# A nanobody against an archaeal peptidyl-prolyl isomerase

The surface this nanobody covers, on a peptidyl-prolyl cis-trans isomerase from Euryarchaeota, has two parts. One is a pocket lined with aromatic and aliphatic side chains and rimmed by loops. The other is a neighboring patch of exposed hydrophobic residues with polar groups along its edges.

Target sequence: MIKKGDKVKVHYIGRLVNGEIFDTSMEDVAKEEGIYNPERVYEPIEFVVGEGALIEGFEEAVIGMDIGEEKTVTIPPEKAYGERNEMLVQKVPLSAFEGADFEPEEGMMILAEGIPARITEVTDEYVTLDFNHELAGEDLVFTIIVVGKEDNE

Starting nanobody: QVQLVESGGGLVQAGGSLRLSCAASGYTFSIYLIGWFRQAPGKEREGVAAMFIEGGLTLYADSVKGRFTISRDKGKNTVYLQMDSLKPEDTATYYCAARLEARGPERYRQWGQGTQVTVSS

The two are predicted to dock like this:
Amino acid sequence: MIKKGDKVKVHYIGRLVNGEIFDTSMEDVAKEEGIYNPERVYEPIEFVVGEGALIEGFEEAVIGMDIGEEKTVTIPPEKAYGERNEMLVQKVPLSAFEGADFEPEEGMMILAEGIPARITEVTDEYVTLDFNHELAGEDLVFTIIVVGKEDNE
Amino acid sequence: QVQLVESGGGLVQAGGSLRLSCAASGYTFSIYLIGWFRQAPGKEREGVAAMFIEGGLTLYADSVKGRFTISRDKGKNTVYLQMDSLKPEDTATYYCAARLEARGPERYRQWGQGTQVTVSS
Repeated sequence: MIKKGDKVKVHYIGRLVNGEIFDTSMEDVAKEEGIYNPERVYEPIEFVVGEGALIEGFEEAVIGMDIGEEKTVTIPPEKAYGERNEMLVQKVPLSAFEGADFEPEEGMMILAEGIPARITEVTDEYVTLDFNHELAGEDLVFTIIVVGKEDNE
Repeated sequence: QVQLVESGGGLVQAGGSLRLSCAASGYTFSIYLIGWFRQAPGKEREGVAAMFIEGGLTLYADSVKGRFTISRDKGKNTVYLQMDSLKPEDTATYYCAARLEARGPERYRQWGQGTQVTVSS
């Protein structure tokens, strides 16, 4: 059984509660689910349990698993990508988009000063930009597969 | 990994100033956003100020705009929060926090231990 201090190799599949996949370490899953990136190396991740290399909820879930075991857990935001931060939501005047090659629309991704932001609201006076991580505030469903471990001395 | 250590907290009279420091160490080139949160007793933790490392964009909570300034010492991996015109309602534990470049379940946020700021009336 895996314990704190063990070095482990795991595969994972990350999903939103609605079932939508956001990431995986498995090439065949990435291709099947339509998120394959040919520039990415798909391989098990390797880490020492309890050293804080991974999100808290993921490290907690691995403790007590055996090699070859598969486990699915739901991880709340505070133990995953964190809560949304309202300070990262900024309103700018609609006039700031005069001369742009596009009309601002809700759901659009833009680069504001080179930083990705999502437009979440457009009114006749302002545009709301959201700089939060896409997964901030989300419960995450991780399927974890233990492929190997090395005991600590 | 990344470690964050805050300093500069203390007791100050209303209207006074303090400067908080957050020293970052370890794998610091993975930090893309760094900032300050605060939590008063019985209240939820709230964001105060943040800085994107690329481009230097700064953001502030409405409650501190014009009074607080976030800045960075190039090459020292240190971020500062200059707090001017302090009010009793600014009393809280202040935490430095960083958002990290990460893949999959890798830890993408790191917190400091916190430093106490107490503003007396």

Both chains are numbered sequentially, so nanobody positions do not follow an antibody numbering scheme. All structures and outcomes here are computational predictions, and none comes from an experiment.

In the starting model, CDR3 occupies the pocket. Binder P105 sits among target Y12, I45, L54, F58 and F142, while binder G104, R107 and Y108 make hydrogen bonds around the rim. On the neighboring patch, binder F52 and L57 cover target I115 and F131, and binder L33 and L59 meet target L88. Each step alters the current lead and is compared with it.

## Step 1: R107K

Replacing CDR3 R107 with lysine raises predicted affinity. The arginine lies along target G52 and L54 and hydrogen-bonds to their backbones. Lysine gives up those bonds and the G52 contact, keeping the packing against L54 and the main-chain hydrogen bond to target A53.

The contacts alone do not explain the gain, although a slimmer side chain that keeps the positive charge may fit this rim more easily. K107 is carried forward.

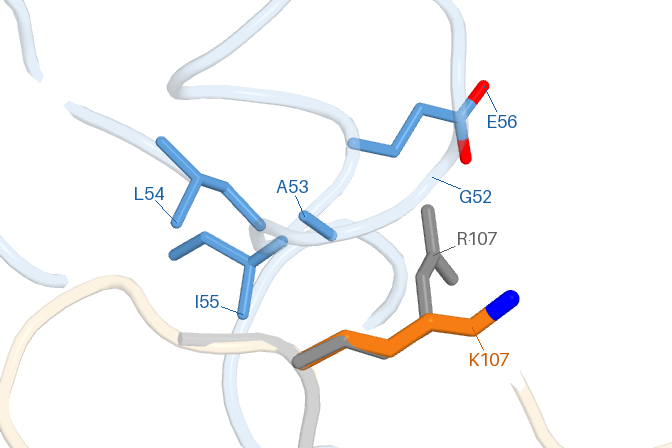
R107K beside target G52, A53 and L54, with the old side chain in gray, the new one in orange and target residues in blue. In every panel, a dashed line is a polar contact in that particular model; the description keeps to bonds found in a majority of the models.

## Step 2: R109Y

R109Y, farther along CDR3, is predicted to be tolerated, with no clear gain or loss. The arginine only grazes target Y81, G82 and E83, and the tyrosine only brushes Y81. Neither engages the target much in this setting, which probably accounts for the flat result. The current lead keeps R109.

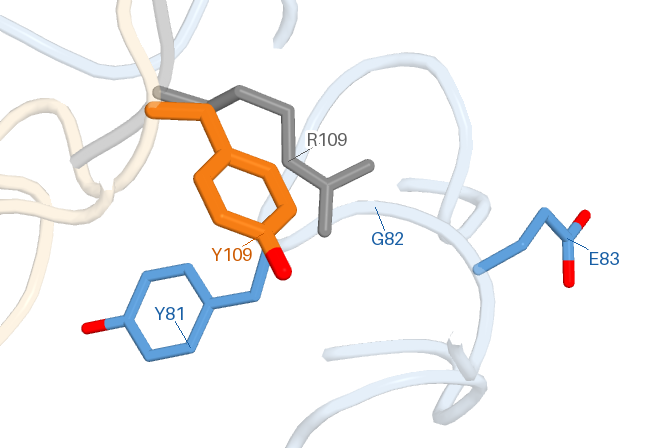
R109Y next to target Y81, G82 and E83.

## Step 3: L59S and Y108M

With L59S in CDR2 and Y108M in CDR3, the nanobody is far less likely to bind, by the model, which can no longer place it reliably. In the current lead, L59 rests against target L88 and F131. Binder Y108 lies against target A80 and Y81 and hydrogen-bonds to the backbone of Y81 and G82.

Serine would remove much of a hydrophobic contact, and methionine has neither the ring nor the hydroxyl of tyrosine. Either change could be responsible, and both are dropped.

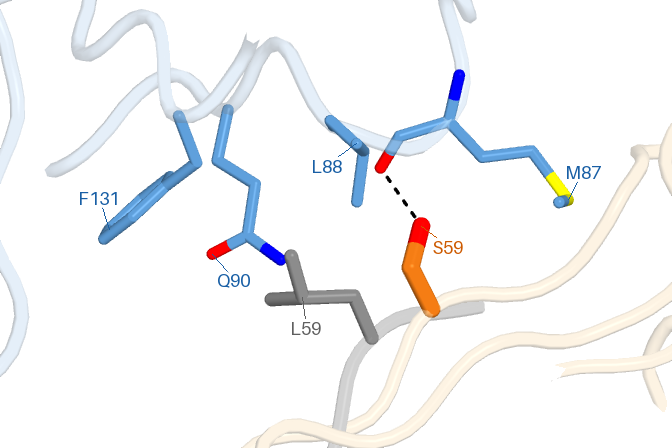
L59S with target M87, L88, Q90 and F131.

## Step 4: L33F and Y108K

Pairing L33F in CDR1 with Y108K sends predicted affinity sharply down and leaves no dependable model of the complex. Phenylalanine would add bulk where binder L33 meets target L88, while lysine would put a flexible, charged chain where the tyrosine ring lies against target Y81.

This step and the previous one both remove Y108, which casts suspicion on that loss without isolating it. Neither substitution is kept.

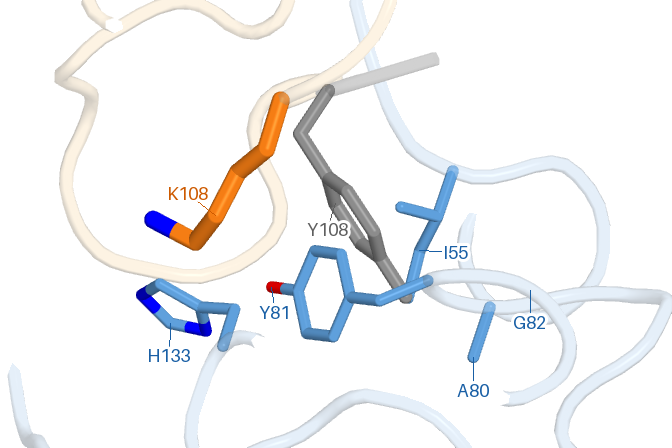
Y108K near target A80, Y81, G82 and H133.

## Step 5: G55R

G55R in CDR2 comes out ahead in the prediction. The glycine has no consistent contact with the target, whereas arginine reaches target I115. Elsewhere, framework F37 and CDR2 A50 both pick up contacts with target M87, suggesting that the nanobody settles a little differently on the patch.

The aliphatic stem of arginine is a reasonable partner for isoleucine. Its charge may also suit nearby target E113, although no salt bridge is seen. R55 joins K107 in the current lead.

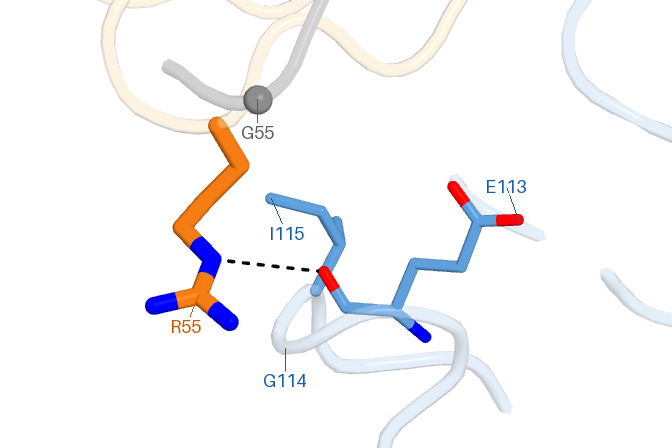
G55R beside target E113, G114 and I115.

## Step 6: K107F

With phenylalanine in place of K107, predicted affinity falls. The main-chain hydrogen bond to target A53 survives, but the side chain leaves target L54 for I55 and Y81. Binder R103 also loses its contacts with target D23 and R40.

The rigid ring seems to find new partners at the cost of disturbing the rest of CDR3. Lysine, the best predicted of the residues tried here, stays.

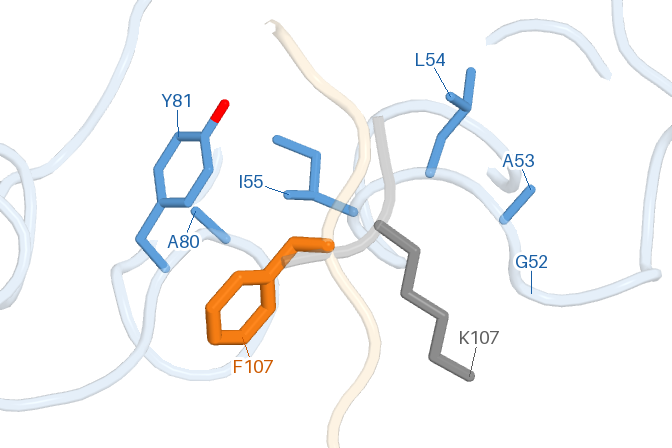
K107F among target A53, L54, I55 and Y81.

## Step 7: L59W

L59W is predicted to be severely damaging, and the model finds no convincing way to dock the variant. In the current lead, L59 fits against target L88, Q90 and F131. Tryptophan is also hydrophobic, but its indole is much larger and probably cannot be accommodated among these neighbors. Since this substitution is made alone, it shows that position 59 is sensitive in its own right. Leucine is retained.

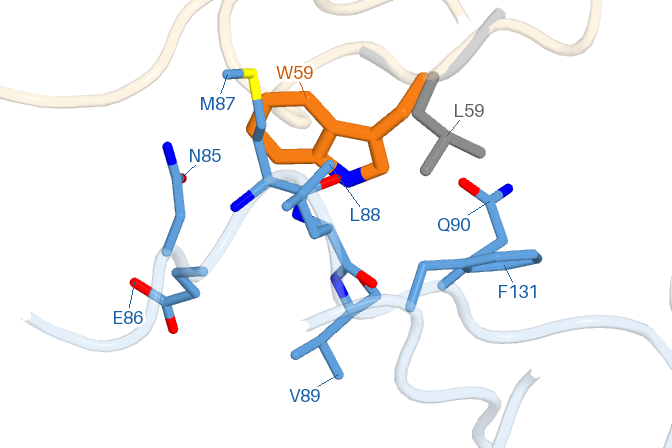
L59W near target L88, Q90 and F131, with the variant superimposed on the earlier design's pose.

## Step 8: F52L and R103K

F52L in CDR2 together with R103K in CDR3 comes out far behind in the prediction, with no trustworthy placement on the target. Binder F52 normally covers target I115 and F131, and R103 lies against target D23 and R40.

Both substitutions look conservative, yet leucine loses the flat aromatic face and lysine loses the broad guanidinium group. Their effects cannot be separated, and the current lead is unchanged.

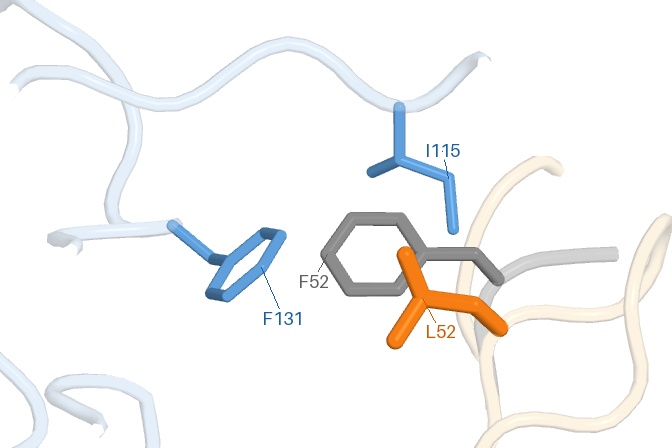
F52L opposite target I115 and F131.

## Step 9: P105R

Arginine at CDR3 position 105 makes the nanobody much less likely to bind, by the model. The proline nestles among target Y12, I45, F58 and F142, and its backbone hydrogen-bonds to that of target I55. Arginine touches only I45 and L54, losing the aromatic contacts and the hydrogen bond. Binder R103 also comes away from target D23 and R40.

A compact, nonpolar ring is a natural occupant for this pocket, as one might expect of a prolyl isomerase. A long, charged side chain probably fits poorly and also releases proline's restraint on the loop. P105 stays.

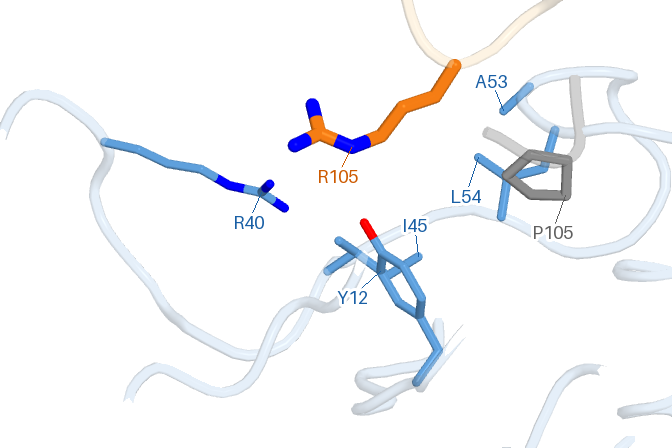
P105R with target Y12, I45 and L54, with the old binder superimposed on the new pose.

## Step 10: R103W

R103W is predicted to be damaging. The arginine lies against target D23 and R40, and its closeness to another positive charge might look like a liability. Tryptophan removes that pairing but makes no lasting contact of its own, and binder F37 loses its contact with target M87.

Next to the acidic D23, arginine may contribute more than the repulsion from R40 takes away. The current lead keeps R103.

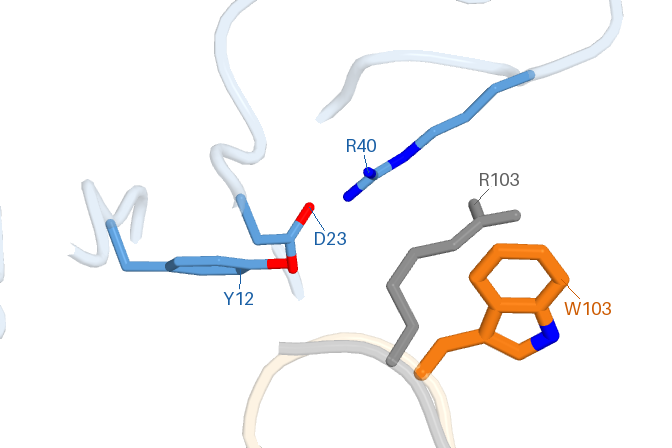
R103W near target Y12, D23 and R40.

## Step 11: L33F

On its own, L33F leaves predicted affinity about where it was. Phenylalanine rests against target L88 just as leucine does, so this site appears to accept either hydrophobic side chain. That points to Y108K as the likelier source of trouble in step 4, although the background has since gained R55 and the two substitutions could have interacted. L33 is retained.

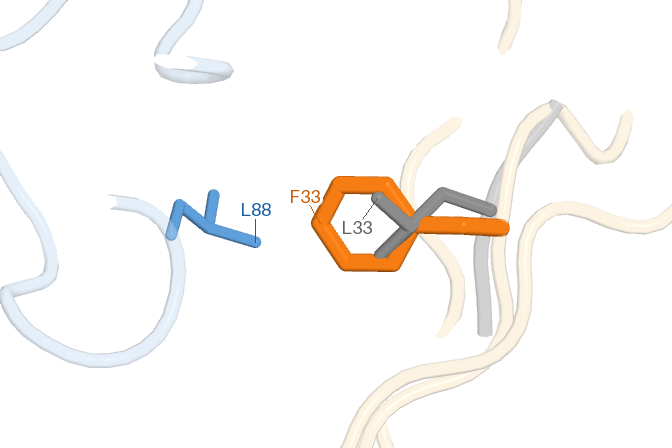
L33F against target L88.

## Step 12: L57F

L57F in CDR2 comes out level in the prediction. The ring preserves leucine's contacts with target I115 and F131 and extends to E113. There seems to be room for a larger residue, but touching a charged glutamate probably adds little to the hydrophobic contact already made. The substitution is not adopted.

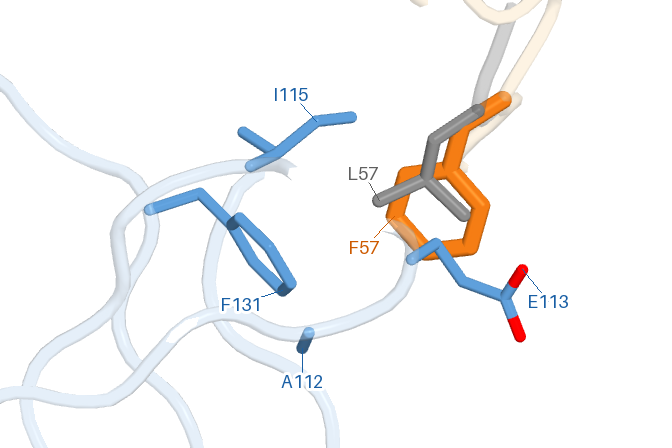
L57F beside target E113, I115 and F131.

## Step 13: R55D

Changing binder R55 to aspartate causes a large fall in predicted affinity. Aspartate still touches target I115, but it places a negative charge close to target E113. The contacts of binder F37 with target M87 and of binder R103 with target D23 also disappear.

Arginine outperforms both glycine and aspartate in the predictions, and a preference for positive charge near E113 would fit that pattern. Merely reaching I115 is not enough. R55 stays.

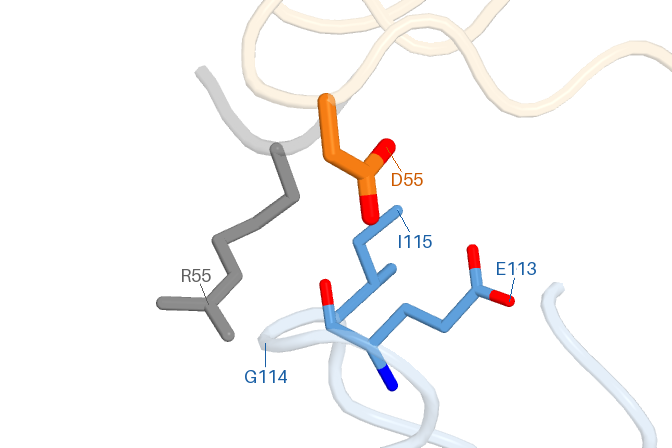
R55D beside target E113, G114 and I115.

## Step 14: R99M and R109Y

The CDR3 pair R99M and R109Y is predicted to be advantageous. R99 lies against target H133, whereas methionine only skims target N85. At position 109, the arginine's glancing contacts give way to a tyrosine that lies against target Y81 and G82 and hydrogen-bonds to N85. Binder A102 also gains a contact with Y81.

R109Y alone makes no clear difference in step 2, so its fuller engagement may depend on M99 or on the R55 acquired in between. Perhaps removing R99 lets the loop settle closer to Y81. R99M is never tested alone, so the credit belongs to the pair, and both are carried forward.

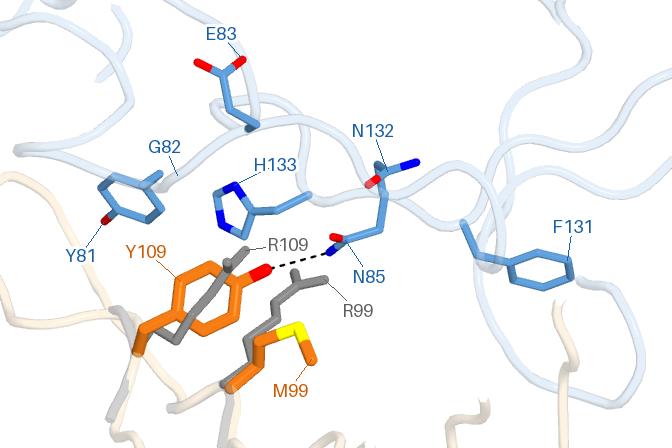
R99M and R109Y with target Y81, G82, N85 and H133.

## Step 15: L57Y

Tyrosine at position 57 is predicted to be tolerated, with no real improvement. Like phenylalanine, it keeps the contacts with target I115 and F131 and reaches E113, and it adds a hydrogen bond to target Q90. That bond may do little more than replace hydrogen bonds to water. The current lead retains L57.

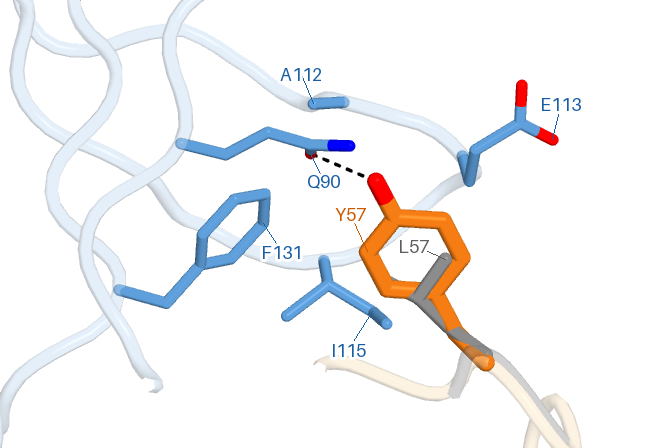
L57Y among target Q90, E113, I115 and F131.

## Step 16: F52W

F52W comes out far behind in the prediction. Tryptophan keeps the contacts with target I115 and F131 and adds L88, while binder P105 gains contacts with target I45 and L54. Against that, binder F37 and A50 both lose target M87, and binder L57 loses F131.

The larger ring appears to make room for itself by shifting its neighbors off the patch, so its extra reach is a poor guide to the fit of the whole interface. F52 is kept.

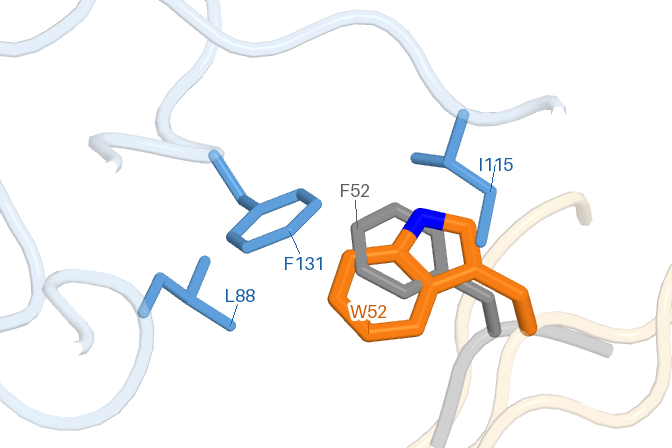
F52W against target L88, I115 and F131.

## Step 17: L59R and G104E

Combining L59R with G104E in CDR3 is predicted to be very damaging, and the model fails to settle on a reliable complex. Arginine would bring charge into leucine's largely hydrophobic site at target L88, Q90 and F131. Binder G104 sits close enough to hydrogen-bond through its backbone to target D23 and Y81, so glutamate would add both bulk and negative charge beside an aspartate. Either could spoil the fit, and neither is kept.

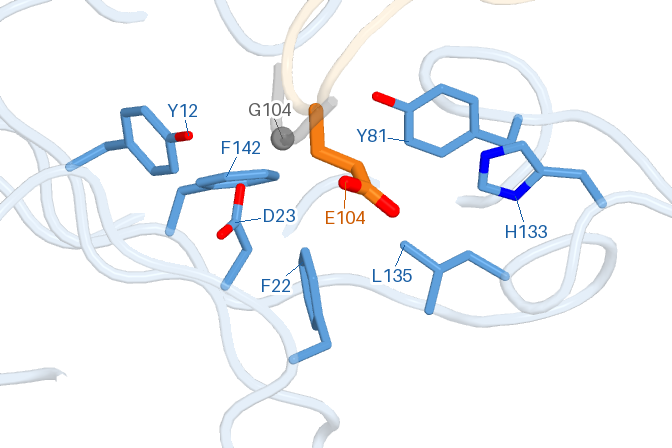
G104E near target Y12, D23, Y81 and H133.

## The final design

The best design is the lead from step 14, carrying G55R, R99M, R107K and R109Y. It is far more likely to bind than the starting nanobody, by the model, and its interface is predicted with confidence.

Final nanobody: QVQLVESGGGLVQAGGSLRLSCAASGYTFSIYLIGWFRQAPGKEREGVAAMFIERGLTLYADSVKGRFTISRDKGKNTVYLQMDSLKPEDTATYYCAAMLEARGPEKYYQWGQGTQVTVSS

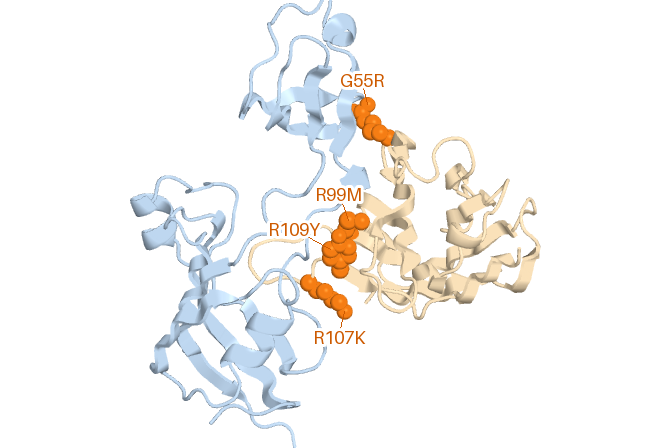
The final complex, with the target in pale blue, the binder in pale orange and side chains that differ from the start as orange spheres.

## What this target wants from a binder

In the pocket, the predictions favor proline at binder position 105, against target Y12, F58 and F142, held by the main-chain hydrogen bonds of binder residues 104, 105 and 107. On the rim they prefer arginine to tryptophan at 103, and lysine to arginine or phenylalanine at 107. Y109, paired with M99, extends the coverage of target Y81 and reaches N85. G104 and Y108 look worth preserving, although neither is changed in isolation.

On the neighboring patch, the predictions favor hydrophobic residues of the right size: phenylalanine at binder position 52, over target I115 and F131, and leucine at 59, against target L88. Position 55 does best with arginine, which reaches target I115 near the acidic E113. Positions 33 and 57 accept the aromatic residues tried, without clear benefit.

The changes the predictions most clearly warn against are tryptophan at 52 or 59, negative charge at 55, and a long, charged side chain in the proline's pocket.